The binder covers a patch of the RutC family protein C23G10.2 where an alanine-rich helix, carrying several charged side chains, lies beside loops rich in glycine, alanine and serine. The binder is a nanobody, and its residues are numbered sequentially along the chain rather than by an antibody scheme. All structures and outcomes here are model predictions, untested by experiment.

Target sequence: MSRQHVSSGGAWEAQVGYARAVRVGPTVHLSGTTAPGADARAQTEAIFEIAEKALAALGARLEDVVRTRMYVIDIEKDWPAIAEVHQARLGKTPPAATMVQVAKFIAPEVKVEIEMEAIIPGQSSL

Starting binder: QVQLQESGGGLVQPGGSLRLSCAASGTIGSIAAMGWYRQAPGKERELVASIVGKRHISYAESVEGRFTISRDNVKNTLYLQMNSLKPEDTAMYYCRDYDSMSWGQGTQVTVSS

A model of the two together, with the target as the first chain:
Amino acid sequence: MSRQHVSSGGAWEAQVGYARAVRVGPTVHLSGTTAPGADARAQTEAIFEIAEKALAALGARLEDVVRTRMYVIDIEKDWPAIAEVHQARLGKTPPAATMVQVAKFIAPEVKVEIEMEAIIPGQSSL
Amino acid sequence: QVQLQESGGGLVQPGGSLRLSCAASGTIGSIAAMGWYRQAPGKERELVASIVGKRHISYAESVEGRFTISRDNVKNTLYLQMNSLKPEDTAMYYCRDYDSMSWGQGTQVTVSS
């Protein structure tokens, strides 16, 4: 299967050795994504904008997403806002999903981080 | 590597306006995720405004309706239009590029009568 990736051009990607997203055949894997925002809702909305762009660069759409994992710093406070955005962006083609609380993020202002997996329909890759 | 240079700060009276600029160099293509932060003396650095992609803009409650974030992808420049300035807006203002996690050196904004 062919392999492609997308870089965001950040120094952290080169220093750590990861890509924004990776495609192998019909499958696309989005690295854990964070975004700026004053609260968890704003960060989640911005995450979906970043994710949509990265997926599109590899030929996928949000409706091709089959798996999400949502990592949250304060799940009791923030899960309703995060879930509402997740439903708004993915609810018509619902993915398998995980939401869990984590102990810490690298950056202290981060309230939510999301990773995604997509499968592009109609692609023969096996 | 991305380098950021802020400009446009200065001394202004209450009610006045300033426009901050942040020129980004070393990037290829458009700025995807950027923001303005500020740090007042004795306080922690706080997010003022952010812009991600084409349509996601977020403001701190304290500046909403008075400040406007925008960008020029041709010039690779981020802007902050600050209107109706108040003494509590006095701070060092920093530009940040989220993809590279870079900060600028800052530009001072001072609002005093």

At the start, the binder's CDR2 lies against the target's helix and Pro36. In CDR3, Tyr98 rests on the target's Ala35 and Pro36, while Arg96 forms a salt bridge with the target's Glu109. Each variant is made from the best design so far, called the baseline, and compared with it.

## Position 52

Would V52Y hurt how this binder sticks to the target? Yes, it is predicted to hurt. The binder's Val52 packs against the target's Pro36, Ala46 and Ile50, and the tyrosine variant has no reliable pose. A large ring may not fit where the compact valine sits.

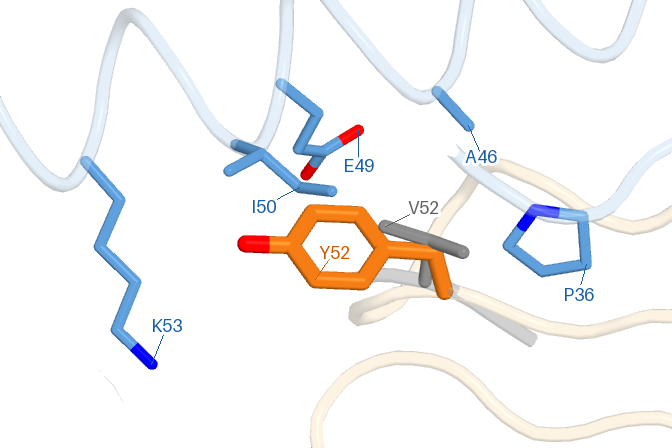
V52Y beside the target's Pro36, Ala46 and Ile50, with the old side chain gray, the new one orange and target residues blue. Dashes in these pictures mark polar contacts in a single prediction; the text follows the consensus of the predictions, so the two can differ.

## Positions 52, 53 and 99

What would you expect V52N/G53S/D99L to do to binding? Probably weaken it. The binder's Gly53 originally grazes the target's Glu49 and Lys53, and Asp99 touches the target's Ser8. Polar asparagine may be a poor match for Val52's nonpolar neighbors, but with three mutations and no dependable pose, the cause stays open.

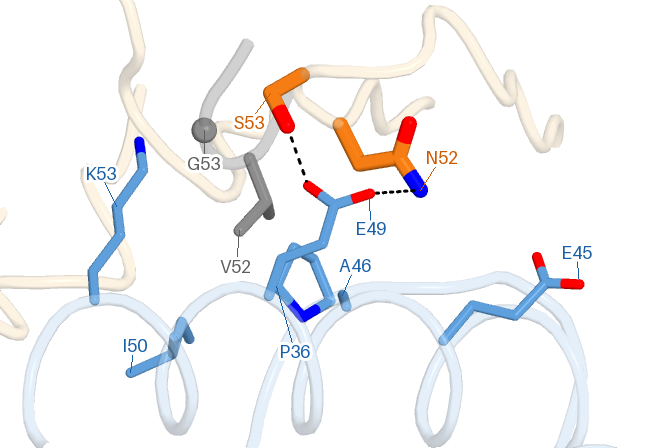
V52N/G53S near the target's Pro36, Glu49, Ile50 and Lys53.

## Position 98

With Y98F, is binding tightened or loosened? Seemingly neither. Phenylalanine keeps the contact with the target's Pro36 and loses the one with Ala35. The tyrosine hydroxyl appears to add little, and the starting design remains the baseline.

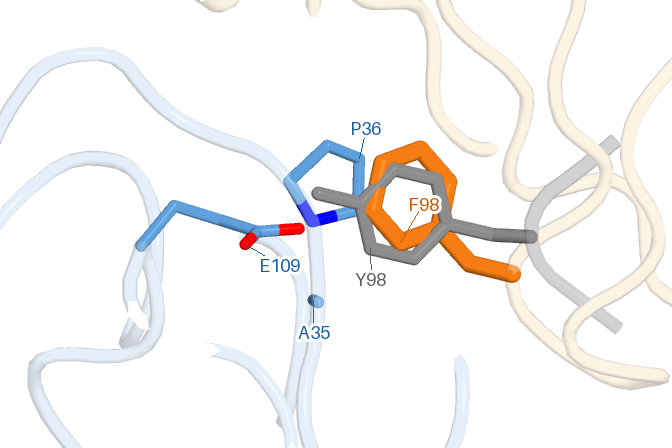
Y98F with the target's Ala35, Pro36 and Glu109.

## Positions 50, 55 and 100

Does the S50F/R55A/S100L variant bind less well than the baseline? Yes, less well in the model, which cannot place it with confidence. In the baseline, the binder's Ser50 touches the target's Pro36, Arg55 pairs with the target's Glu49, and Ser100 brushes the target's Gly10 and Ala11. Crowding at Pro36 or losing the salt bridge could each be responsible.

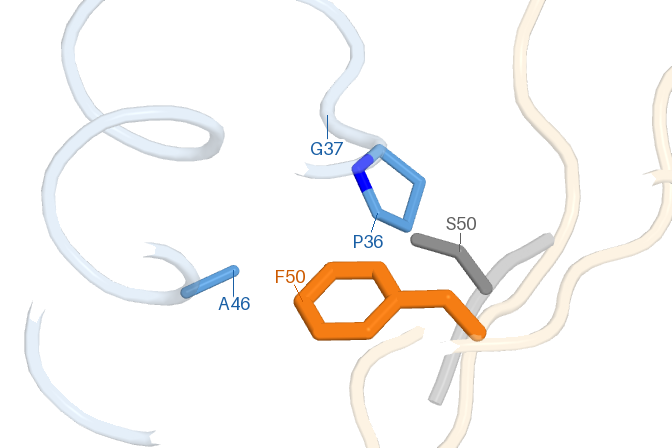
S50F near the target's Pro36, Gly37 and Ala46.

## Positions 29, 31 and 98

Does G29S/I31F/Y98W strengthen binding? Yes, the predicted gain is large, and this variant becomes the baseline.

The binder's Gly29 and Ile31 had no steady contacts. Now Ser29 hydrogen-bonds to the backbone of the target's Ser8, and Phe31 packs against the target's Ser8, Arg20, Ile50, Lys53 and Ala54. Trp98 keeps tyrosine's contacts, adds the target's Thr34, Glu109 and Val110, and hydrogen-bonds to Thr34, including its backbone. Both rings plausibly bury more surface, though this variant alone cannot divide the credit.

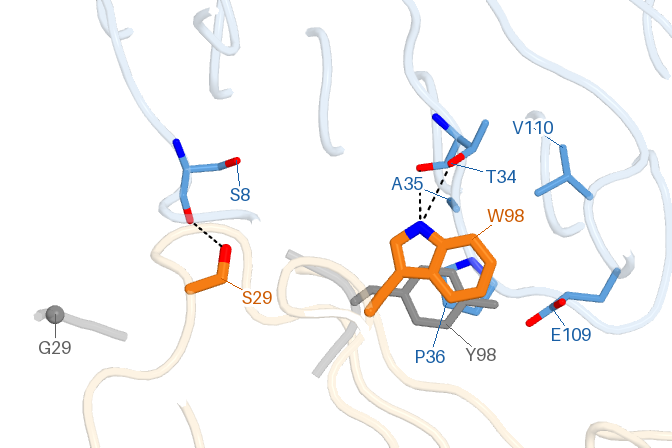
Y98W and G29S with the target's Ser8, Thr34, Pro36, Glu109 and Val110.

## Position 99

Would D99M hurt binding? No, it should help a great deal, and it joins the baseline. In the previous baseline, the binder's Asp99 forms a salt bridge with the target's Arg20 and a backbone hydrogen bond with Ala11. Methionine instead packs on the target's Ile50. Burying a charge costs favorable interactions with water, so a flexible nonpolar chain may be worth more here than the salt bridge.

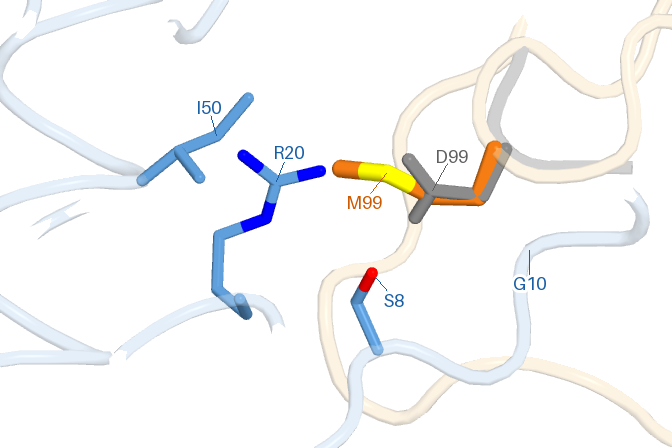
D99M among the target's Ser8, Gly10, Arg20 and Ile50.

## Position 58

What effect, if any, would you expect from S58Q? Probably much weaker binding. The binder's Ser58 hydrogen-bonds to the backbone of the target's Ala38. Glutamine trades that for contact with the target's Ala42, and the binder's Phe31 loses touch with the target's Arg20. The longer side chain seems unable to serve so close a partner.

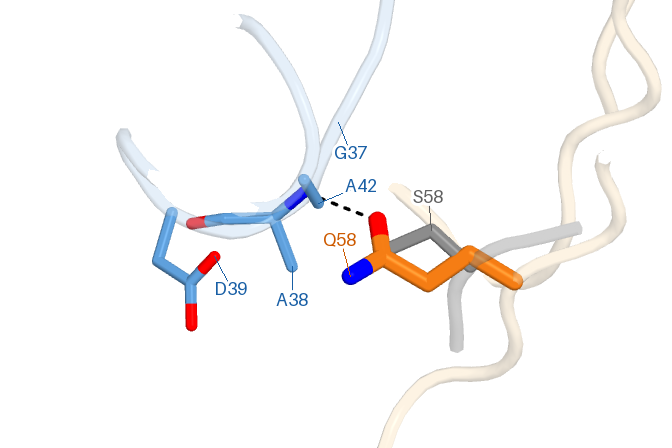
S58Q near the target's Gly37, Ala38, Asp39 and Ala42.

## Position 54

Does K54D tighten or loosen the binder's hold? Neither, by the look of it, so the baseline stands. The binder's Lys54 has no steady contact, and aspartate only skims the target's Glu49. This side chain probably faces mostly water, which would explain why reversing its charge matters so little.

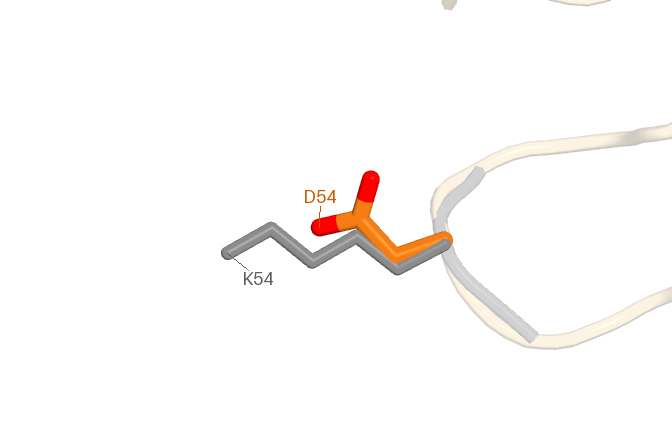
K54D, with no target residue close enough to be drawn.

## Position 31

Does the F31I variant bind less well than the baseline? Yes, it is expected to. Isoleucine keeps the target's Ile50 and Lys53 but misses Val6, Ser8, Arg20 and Ala54, all of which phenylalanine reaches. This single reversion shows that the ring contributes, probably by spanning the gap between the helix and the target's N-terminal segment.

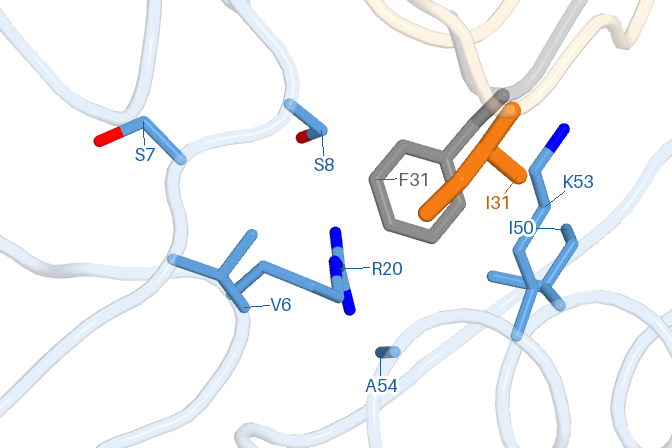
F31I among the target's Val6, Ser8, Arg20, Ile50, Lys53 and Ala54.

## Positions 30, 56 and 99

Does S30Y/H56Y/M99D strengthen binding? No, predicted binding gets much weaker. The binder's Tyr30 keeps serine's backbone hydrogen bond to the target's Lys53 and adds one to Ser8. The binder's Tyr56 touches the target's Glu45 and Ala46, losing histidine's hydrogen bond to Glu45 and contacts with Ala42 and Glu49. Asp99 exchanges the target's Ile50 for Arg20 again. Undoing D99M is a likely cost, but the other mutations may share the blame.

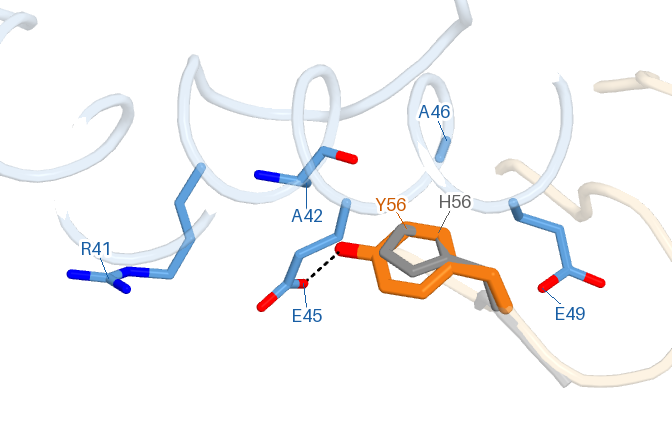
H56Y beside the target's Ala42, Glu45, Ala46 and Glu49.

## Positions 29, 31 and 58

Would S29T/F31L/S58G hurt binding? Yes, it is predicted to hurt badly, and no convincing pose emerges. The mutations disturb the binder's broad Phe31 contact and both serine hydrogen bonds to the target backbone, at Ser8 and Ala38. Leucine is smaller than phenylalanine and glycine has no hydroxyl, but their separate effects are unknown.

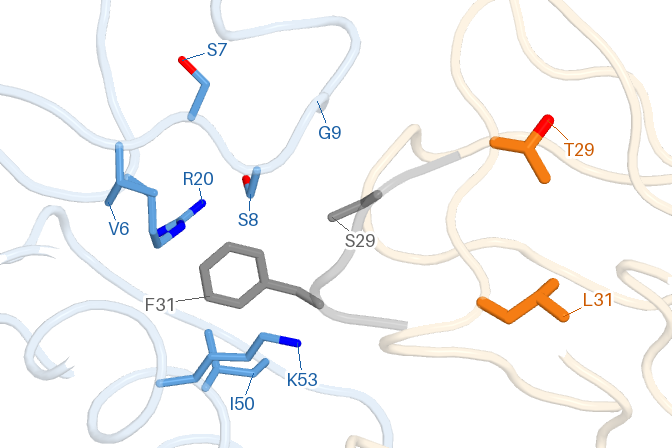
F31L and S29T laid onto the baseline's pose, near the target's Val6, Ser8, Arg20 and Ile50.

## Positions 55, 56 and 99

What would you expect of R55S/H56Q/M99R? Probably weaker binding. The binder's Ser55, like the arginine it replaces, hardly meets the target's Glu49. Gln56 stays on the helix but loses the hydrogen bond to the target's Glu45. Arg99 leaves the target's Ile50 for Gly9, Gly10 and a backbone hydrogen bond with Ala11, while the binder's Phe31 loses the target's Arg20 and Ile50. Poorer packing around Ile50 is a plausible cause, though no mutation is isolated.

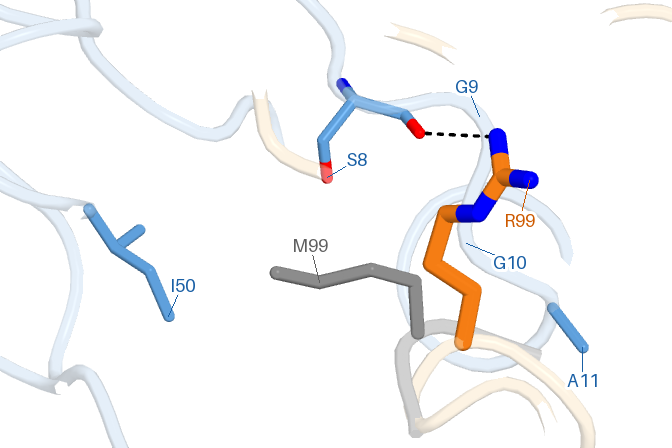
M99R near the target's Gly9, Gly10, Ala11 and Ile50.

## Position 55

With R55K, is binding tightened or loosened? Seemingly neither, and arginine stays. In this baseline, the binder's Arg55 makes only glancing contact with the target's Glu49, and lysine makes no steady contact. The charge is preserved, and there appears to be little else to lose.

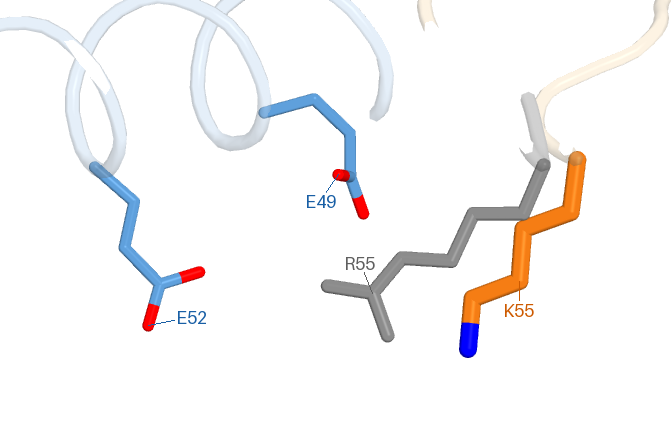
R55K with the target's Glu49 and Glu52.

## Position 98, from tryptophan

Does the W98F variant bind less well than the baseline? Yes, far less well, according to the model. Phenylalanine still covers the target's Thr34, Ala35 and Pro36, but loses the Thr34 hydrogen bonds and the reach to Glu109 and Val110. The binder's Leu47 also loses the target's Ala38. Tryptophan's larger ring and its NH donor seem to supply what neither phenylalanine nor tyrosine does.

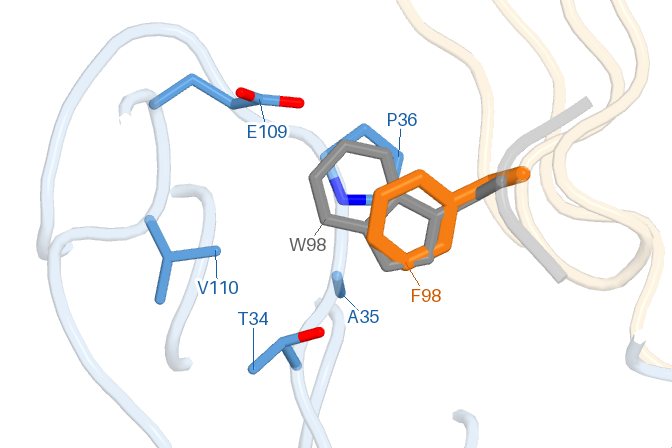
W98F with the target's Thr34, Ala35, Pro36, Glu109 and Val110.

## Position 50

Does S50N strengthen binding? No, the model has it weakening sharply. Asparagine keeps serine's contact with the target's Pro36 and even hydrogen-bonds to its backbone, but the binder's Ser58 loses its bond to the target's Ala38. Even modest extra bulk may shift CDR2 against this loop, so a new hydrogen bond need not be a net gain.

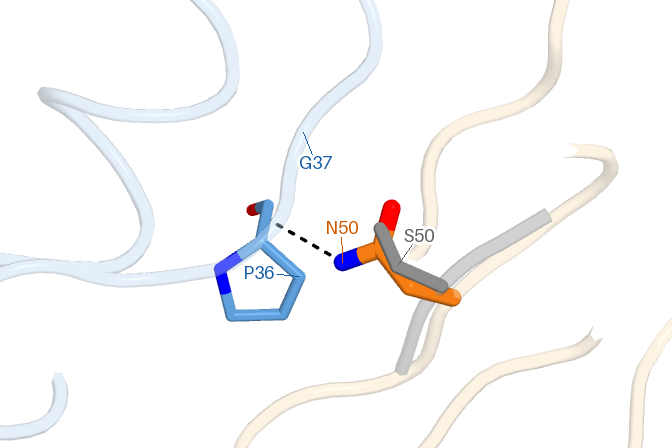
S50N beside the target's Pro36 and Gly37.

## Position 50 again

Would S50Y hurt binding? Yes, the predicted loss is large. Tyrosine reaches beyond the target's Pro36 to Gly37 and Ala46, and hydrogen-bonds to the backbone of Ala42. However, the binder's Val52 loses Pro36 and Ala46, and its Phe31 loses the target's Ile50. The ring appears to displace its neighbors, again suggesting room for only a small residue.

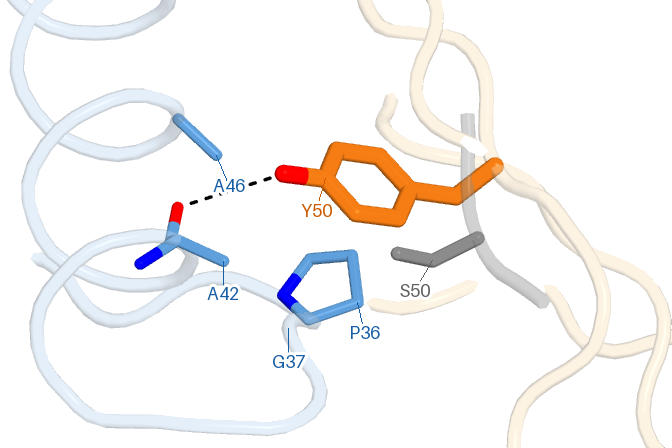
S50Y among the target's Pro36, Gly37, Ala42 and Ala46.

## Position 29

What would you expect S29V to do? Probably weaken binding. Valine packs on the target's Ser8 and Gly9 but has no hydroxyl to keep serine's hydrogen bond to the Ser8 backbone. The binder's Phe31 also slips off the target's Ile50, so that bond may help hold CDR1 in place.

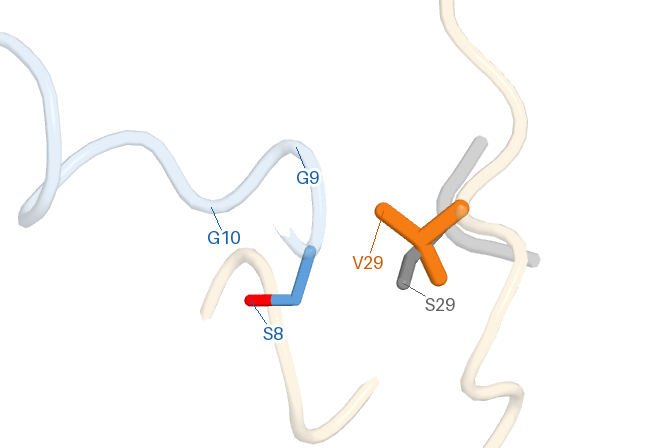
S29V beside the target's Ser8, Gly9 and Gly10.

## Position 98 again

With W98S, is the binder's hold tighter or looser? Much looser, by the look of it, and the model settles on no reliable pose. Serine is presumably too short to replace tryptophan's packing and hydrogen bonds along the target's Thr34 loop, or to reach Glu109 and Val110.

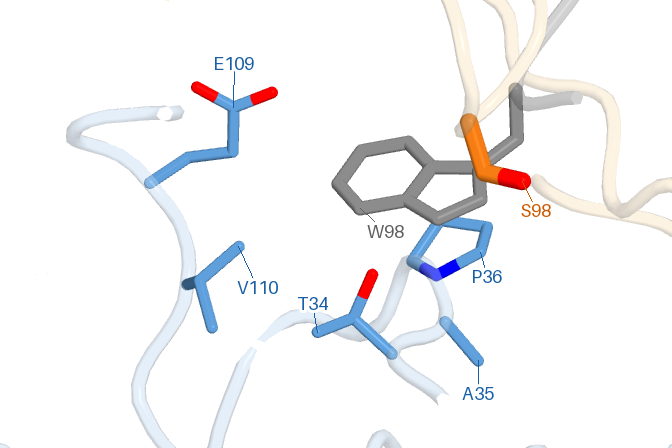
W98S with the target's Thr34, Pro36, Glu109 and Val110.

## Position 56

Does the H56S variant bind less well than the baseline? No, it is predicted to bind better, and the mutation is kept. Serine touches only the target's Ala46, giving up histidine's contacts with Ala42, Glu45 and Glu49, including the Glu45 hydrogen bond. Meanwhile, the backbone of the binder's Lys54 gains a hydrogen bond to the target's Glu49. A smaller side chain may let CDR2 sit more comfortably against the helix.

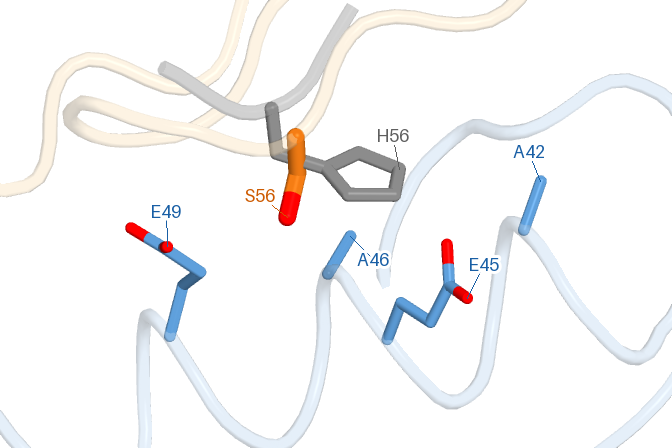
H56S beside the target's Ala42, Glu45, Ala46 and Glu49.

## What the target favors

The best design carries G29S/I31F/H56S/Y98W/D99M. It has a confidently modelled interface and is predicted to bind far better than the starting nanobody.

Final binder: QVQLQESGGGLVQPGGSLRLSCAASGTISSFAAMGWYRQAPGKERELVASIVGKRSISYAESVEGRFTISRDNVKNTLYLQMNSLKPEDTAMYYCRDWMSMSWGQGTQVTVSS

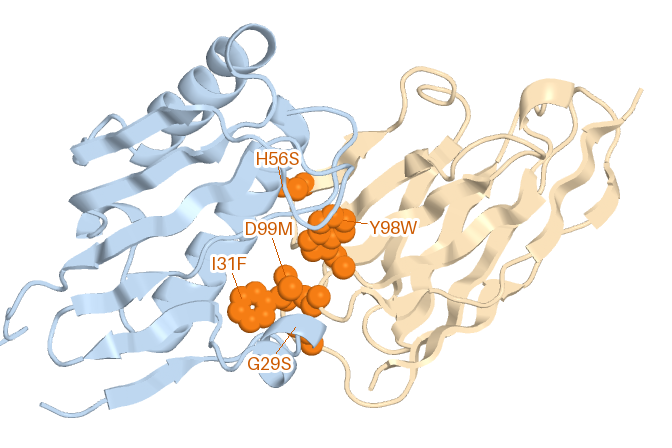
The whole final complex, with the target pale blue, the binder pale orange and the side chains that differ from the start as orange spheres.

The predictions favor large side chains at three binder positions. Trp98 covers the target's Thr34 to Pro36, reaches Glu109 and Val110, and hydrogen-bonds to Thr34. Phe31 spans from the target's Val6 and Ser8 to the helix, and Met99 joins it on the target's Ile50.

Elsewhere they favor small residues. The binder's Ser29 and Ser58 offer hydroxyls to the target backbone at Ser8 and Ala38, while Ser50, Val52 and Ser56 fit closely around the target's Pro36 and Ala46.

Charge pairs are less clearly important. In the final model, the binder's Arg55 pairs with the target's Glu49 and Glu52, yet it earlier tolerates lysine, just as position 54 tolerates aspartate. The binder's Arg96 keeps its salt bridge to the target's Glu109, but is never varied.

The predictions argue against added bulk at binder positions 50, 52 and 58, smaller side chains at 31 and 98, loss of the hydroxyl at 29, and aspartate at 99. They also warn against a new contact that comes at the expense of its neighbors' fit.